Student: How does a binder grip a helical surface where leucines and other greasy side chains lie among arginines and acids? The target is a Topo IIA-type catalytic domain-containing protein from Aeromicrobium, possibly just one domain, and the binder is an 84-residue minibinder.

Target: MDDEAHEYTDDDVRRILERLHILQALHDALQRWREVTDVIHSSTSEKHARGRLREFMGFDDVQAQAVMDIQVRRATAEDRERIRRDLDRMKDELAIALEQRRRRRP

Starting binder: SEEEVEELLEEIEELAERLANLFYRIQQTFARQEYSPSSGPGSADDIRRLLEEYFSLRKAFLKVSEKKFERAREEAEEEEEEEQ

Predicted starting complex, target first:
Amino acid sequence: MDDEAHEYTDDDVRRILERLHILQALHDALQRWREVTDVIHSSTSEKHARGRLREFMGFDDVQAQAVMDIQVRRATAEDRERIRRDLDRMKDELAIALEQRRRRRP
Amino acid sequence: SEEEVEELLEEIEELAERLANLFYRIQQTFARQEYSPSSGPGSADDIRRLLEEYFSLRKAFLKVSEKKFERAREEAEEEEEEEQ
């Protein structure tokens, strides 16, 4: 009786999807931070680096820009692990939200 | 080998194109279902299926991308050993 789950609205699902998209890119980039910084360091401009990151990491424009904006202090082991945990938690949250949505729809 | 790296680059480009389109399709599918809930049978499962495809495809992309970098590192180490 006492563990009623949070009810996720369609707006909640949309927000989770958008945040997951960015967080996935941050996680992936930070897991390969040396390679990402090598790509950026060898690039001639920010635009050039974003283009290379899109090809190298499979990012779209918004993901590549978010990765270019990563503050160096977030690359520590502690922050990388925090991002990994947040990503896993968000994927779990999305799965719950989609199952609730499936039950509400035919 | 140069041929092996070229094959990995082609695979990376193909997977990246599929990834770039797939997340956009997920958002479009969700928006259509939100505004047109009387879509045919199975439409509620379409988003879940597409998300599973997206995460699987992303894992495949990263695996191929890591293999390319690992191969490049191995070639650099081989060149260093030959120069000694």

Tutor: It has to cover nonpolar patches while giving nearby charges water or a partner. Every structure and outcome here is computed, not measured in an assay.

Student: Is A44V expected to increase the binder's affinity for the target?

Tutor: Yes, an increase is expected. On the binder's second helix, alanine touches only target R102, while valine also reaches target L98, probably filling a small nonpolar gap. This variant becomes the parent sequence, the one later swaps build on.

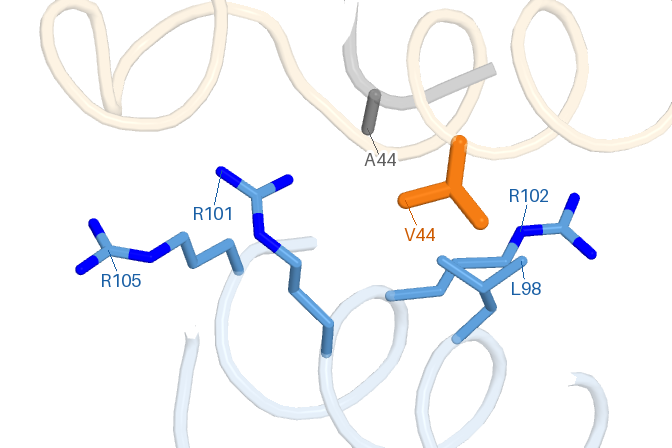
A44V near target L98, R101, R102 and R105, with the old side chain gray, the new one orange and target residues blue. Dashes in these pictures mark polar contacts in a single prediction; some don't hold up in repeat predictions, and the text doesn't count them.

Student: How does the variant with R48M, R58V and L62M stack up against the parent sequence?

Tutor: Far behind in predicted binding, with no reliable docked arrangement. In the parent's second helix, R48 pairs with target E99, R58 pairs with target D28 and hydrogen bonds to the target backbone at M57 and G58, and L62 rests against target D28. Losing the arginines' polar bonds may be the cost, but the swaps cannot be judged separately.

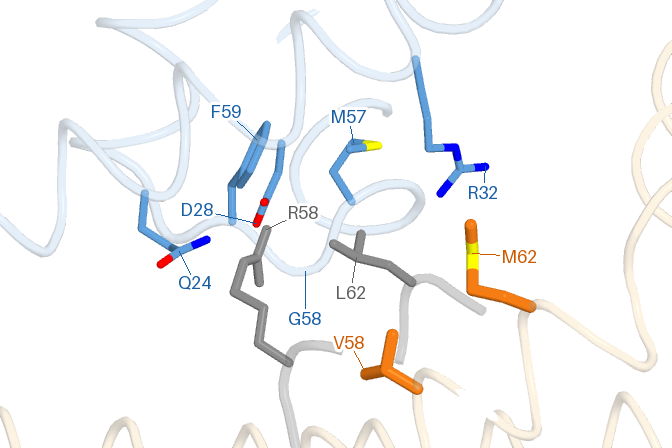
R58V and L62M overlaid on the parent's pose, near target Q24, D28, R32, M57, G58 and F59.

Student: Is binding lost with S36H?

Tutor: No, it is predicted to be preserved. This loop serine has no lasting contact, and histidine only grazes target R105, apparently too little to matter. The parent sequence stays.

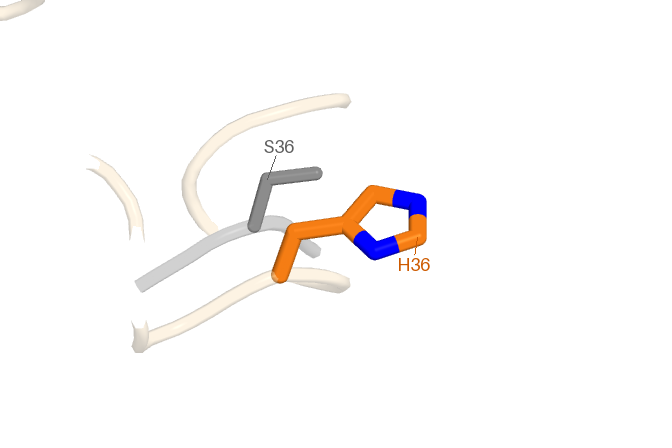
S36H, with no target residue close enough to draw.

Student: Is it true that V44D would leave binding unaffected?

Tutor: Yes, essentially unaffected in the prediction. Aspartate gives up target L98 but forms a salt bridge with target R101 and a hydrogen bond to the backbone of target R102. Polar gains seem to offset lost packing, and valine is kept.

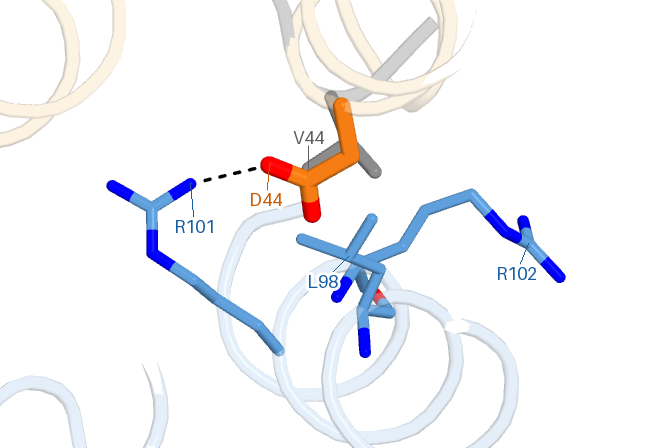
V44D beside target L98, R101 and R102.

Student: What consequence do V44F and D45A together have?

Tutor: Predicted binding becomes much weaker, and the binder has no convincing placement. Phenylalanine may be too large for valine's spot against target L98 and R102, while alanine removes an acid that brushes that arginine. Either could be responsible, and both are dropped.

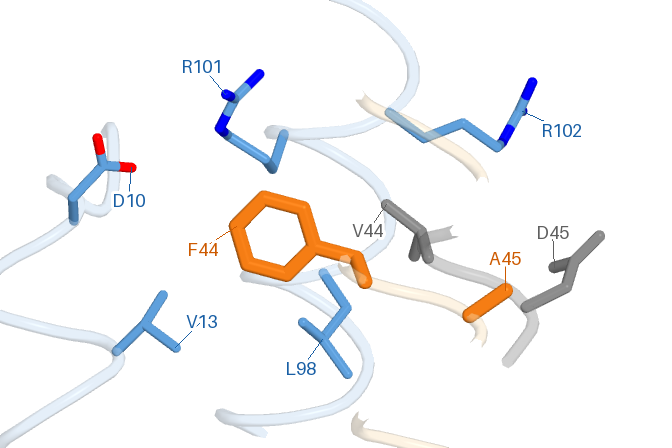
V44F and D45A with target D10, V13, L98, R101 and R102.

Student: Would replacing the parent sequence with the D45Y variant improve our hit?

Tutor: No, a large setback is predicted, leaving the pose uncertain. Binder D45 makes only glancing contact with target R102, which hardly explains so large a drop. Its negative charge may matter near that arginine.

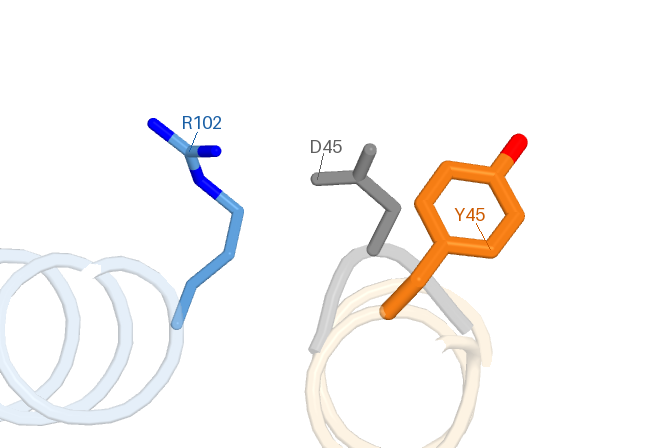
D45Y beside target R102.

Student: Is A31D expected to increase affinity?

Tutor: Yes, an increase is expected, and the swap is carried forward. This first-helix alanine has no regular partner, whereas aspartate forms a salt bridge with target R14, the likely source of the gain. Binder I26 also replaces F30 against target L17.

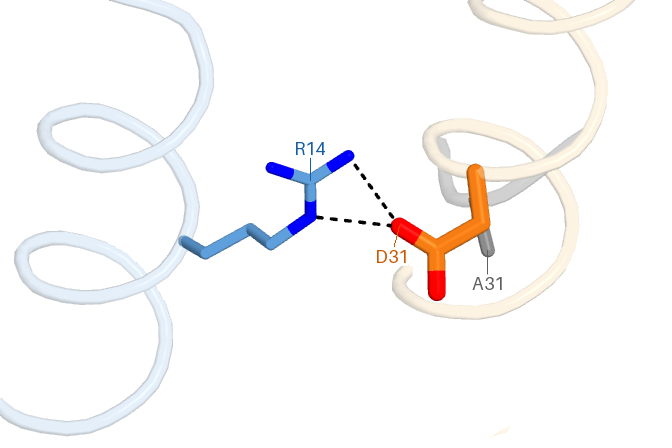
A31D beside target R14.

Student: How does V44L stack up against this parent sequence?

Tutor: Far behind, by prediction, with no dependable complex. Leucine is nonpolar like valine but reaches farther. Since the compact aspartate is tolerated, room beside target L98 and R102 may be the limit.

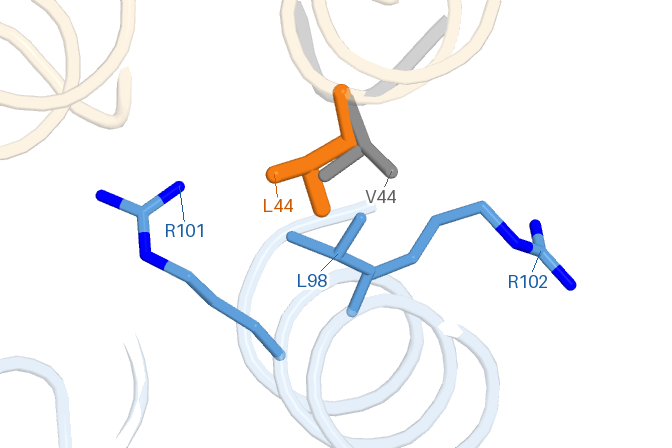
V44L beside target L98, R101 and R102.

Student: Is binding lost with R58S?

Tutor: Yes, modelled binding declines sharply and the docking becomes unreliable. Arginine lies against target Q24 and F59 while bonding to target D28 and the loop backbone at M57 and G58. Serine lacks both the reach and the charge, which suggests that R58 is an anchor.

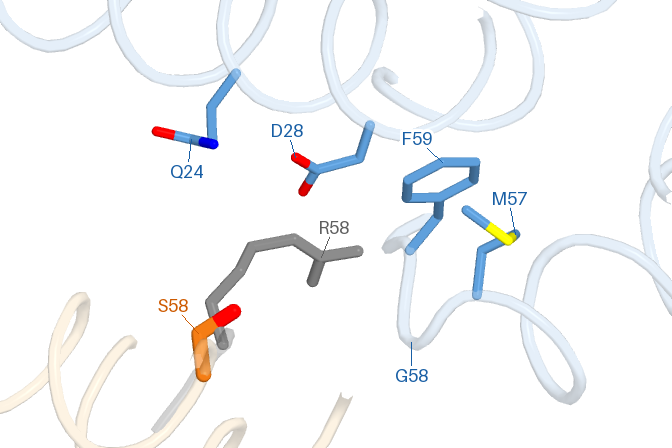
R58S overlaid on the parent's pose, near target Q24, D28, M57, G58 and F59.

Student: Is it true that F23T would leave binding unaffected?

Tutor: No, predicted binding drops steeply, without a trustworthy pose. This first-helix phenylalanine covers target L17 and H21. Threonine may be too short to reach them, and its branching next to the backbone suits helices poorly.

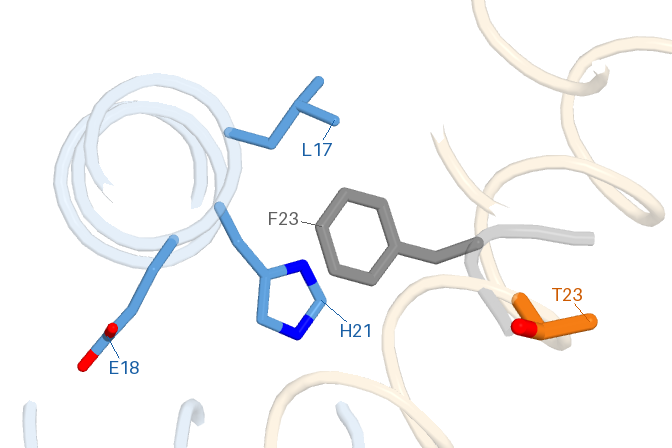
F23T near target L17, E18 and H21.

Student: What consequence does F30M have?

Tutor: Computed binding becomes much weaker, and no pose is convincing. The first-helix ring nestles among target D10, V13, R14 and R101. Flexible methionine presumably cannot replace that broad, rigid surface, so F30 stays.

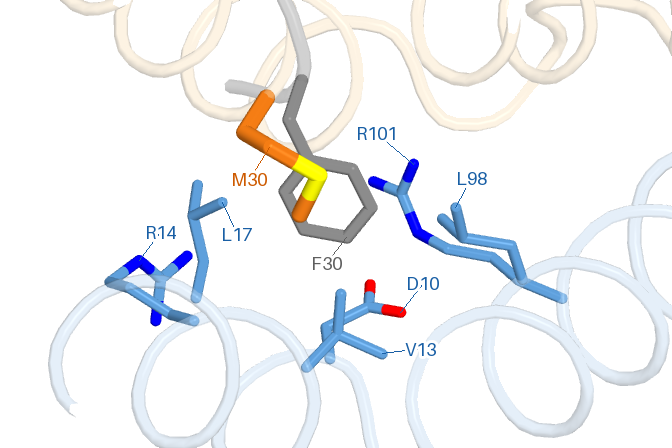
F30M among target D10, V13, R14, L17, L98 and R101.

Student: Would moving to the E34R variant improve our hit?

Tutor: No, it is predicted to be a lateral change. On the first helix, glutamate pairs with target R14 but sits near the like-charged target D10. Arginine pairs with target D11 but sits near R14, and binder F69 loses touch with target F56. Either charge seems to meet both attraction and repulsion, and E34 remains.

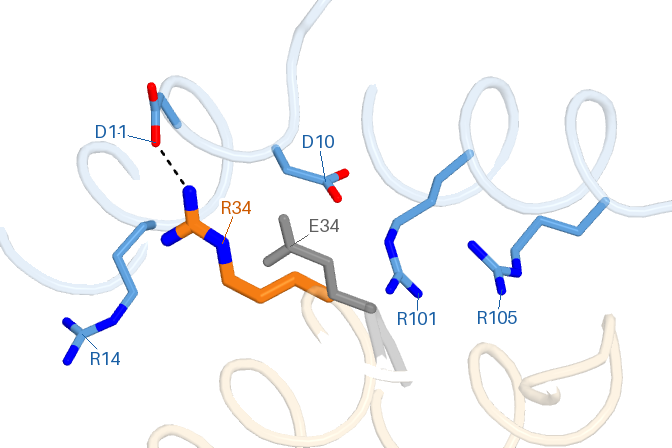
E34R near target D10, D11, R14, R101 and R105.

Student: Is L62Y expected to increase affinity?

Tutor: No, a large decrease is expected, with no secure placement. Leucine fits against target D28 and M57, and a tyrosine ring may crowd that spot. The swap is set aside.

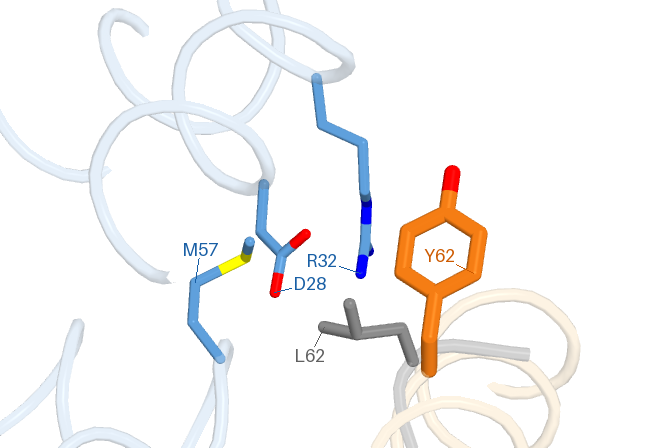
L62Y overlaid on the parent's pose, near target D28, R32 and M57.

Student: How does Q33M stack up against the parent sequence?

Tutor: Ahead in predicted binding, so it becomes the new parent. This first-helix glutamine hydrogen bonds to target R101, whereas methionine lies against that arginine, and binder F30 loses contact with it. Arginine has a hydrocarbon stalk, which a flexible nonpolar neighbour may cover well.

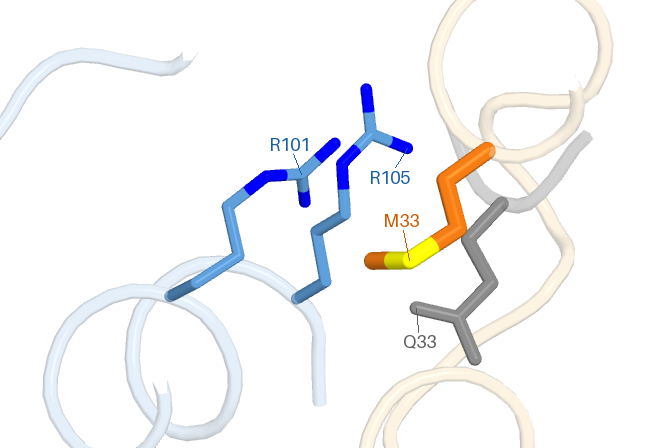
Q33M beside target R101 and R105.

Student: Is binding lost with F69Y?

Tutor: Yes, predicted binding falls sharply and the pose becomes doubtful, so this variant is dropped. Far along the second helix, phenylalanine rests on target E35 and F56. Tyrosine adds only a hydroxyl, and the contacts do not explain the loss.

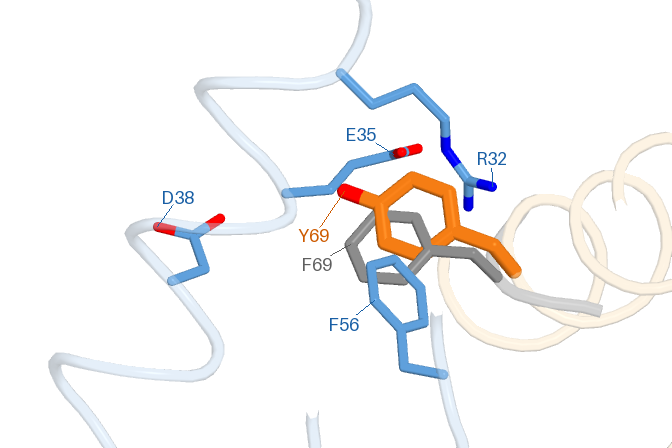
F69Y overlaid on the parent's pose, near target R32, E35, D38 and F56.

Student: Is it true that F23Q, P41E and L62N together would leave binding unaffected?

Tutor: No, predicted binding rises, and all three are carried forward. Q23 keeps target H21 but releases target L17, which binder F30 and L51 now cover as I26 withdraws. Early in the second helix, P41 touches target R102, while E41 has no consistent partner. N62 trades leucine's packing for hydrogen bonds to target D28 and R32. Binder L51 also loses target L94, and binder Y54 its hydrogen bond to target H21.

A small amide plausibly suits the charges around position 62, but no swap can be credited alone. Position 23 evidently can do without a ring in this setting.

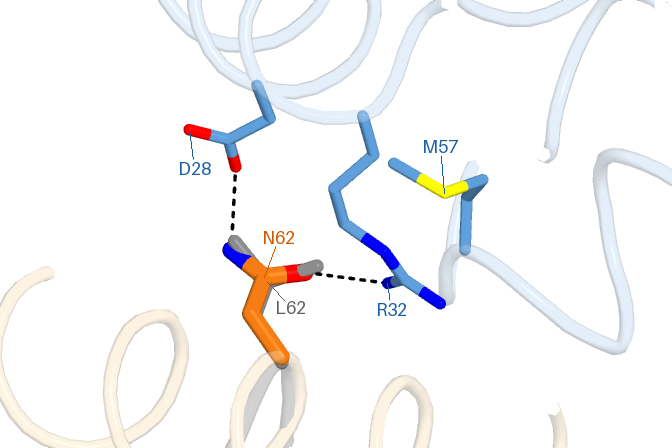
L62N beside target D28, R32 and M57.

Student: What consequence do S43H and F69Y together have?

Tutor: Predicted binding becomes stronger, and both are kept. Neither serine nor histidine at second-helix position 43 holds a target contact. Y69 retains the packing on target E35 and F56 and adds a hydrogen bond to target D38. That may help, yet F69Y alone fares badly in the earlier parent. Its effect seems to depend on S43H, the intervening swaps or both.

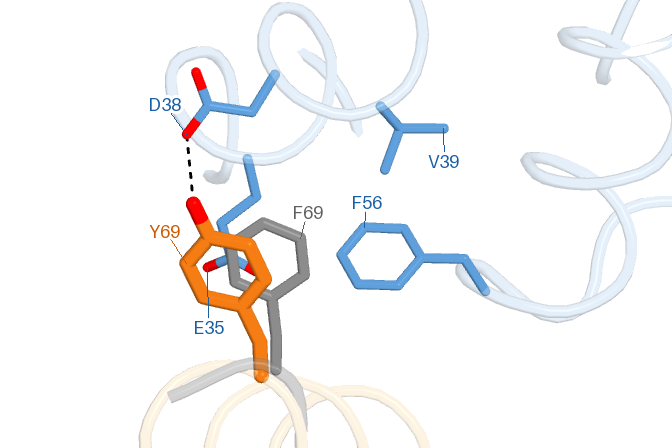
F69Y near target E35, D38, V39 and F56.

Student: Which design comes out best overall?

Tutor: This last variant, predicted to bind far better than the start, with a confidently modelled interface. It carries F23Q, A31D, Q33M, P41E, S43H, A44V, L62N and F69Y. In its model, binder E41 and D45 both pair with target R102, while D31's bridge to target R14 is no longer evident.

Final binder: SEEEVEELLEEIEELAERLANLQYRIQQTFDRMEYSPSSGEGHVDDIRRLLEEYFSLRKAFNKVSEKKYERAREEAEEEEEEEQ

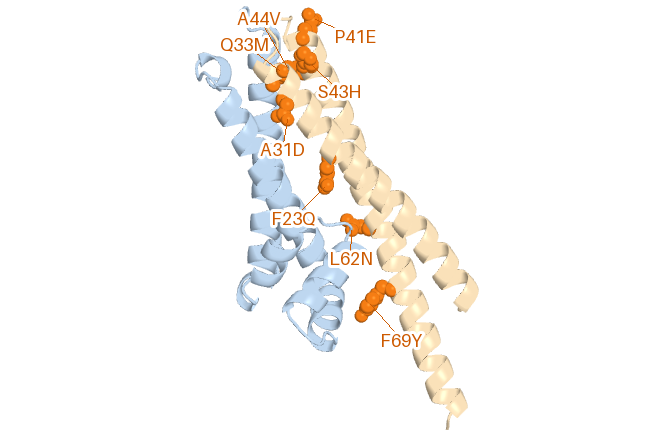
The final complex, with the target pale blue, the binder pale orange and side chains that differ from the start as orange spheres.

Student: So what does this target want from a binder?

Tutor: The predictions favor phenylalanine at binder position 30, against target V13, R14 and L17, and arginine at 58, bonding to target D28 and the nearby loop backbone. They favor a compact residue such as valine at 44 beside target L98, methionine at 33 along target R101, and acids at 31 and 45 near the target's arginines. Binder I47, L51, F55 and F61 supply further nonpolar packing, though none is varied here.

Asparagine at 62, glutamine at 23 and tyrosine at 69 are supported only in combination with other swaps, while 34 and 36 tolerate the changes tried. The predictions argue against larger side chains at 44, tyrosine at 45 or 62, threonine at 23, and giving up the ring at 30 or the arginine at 58.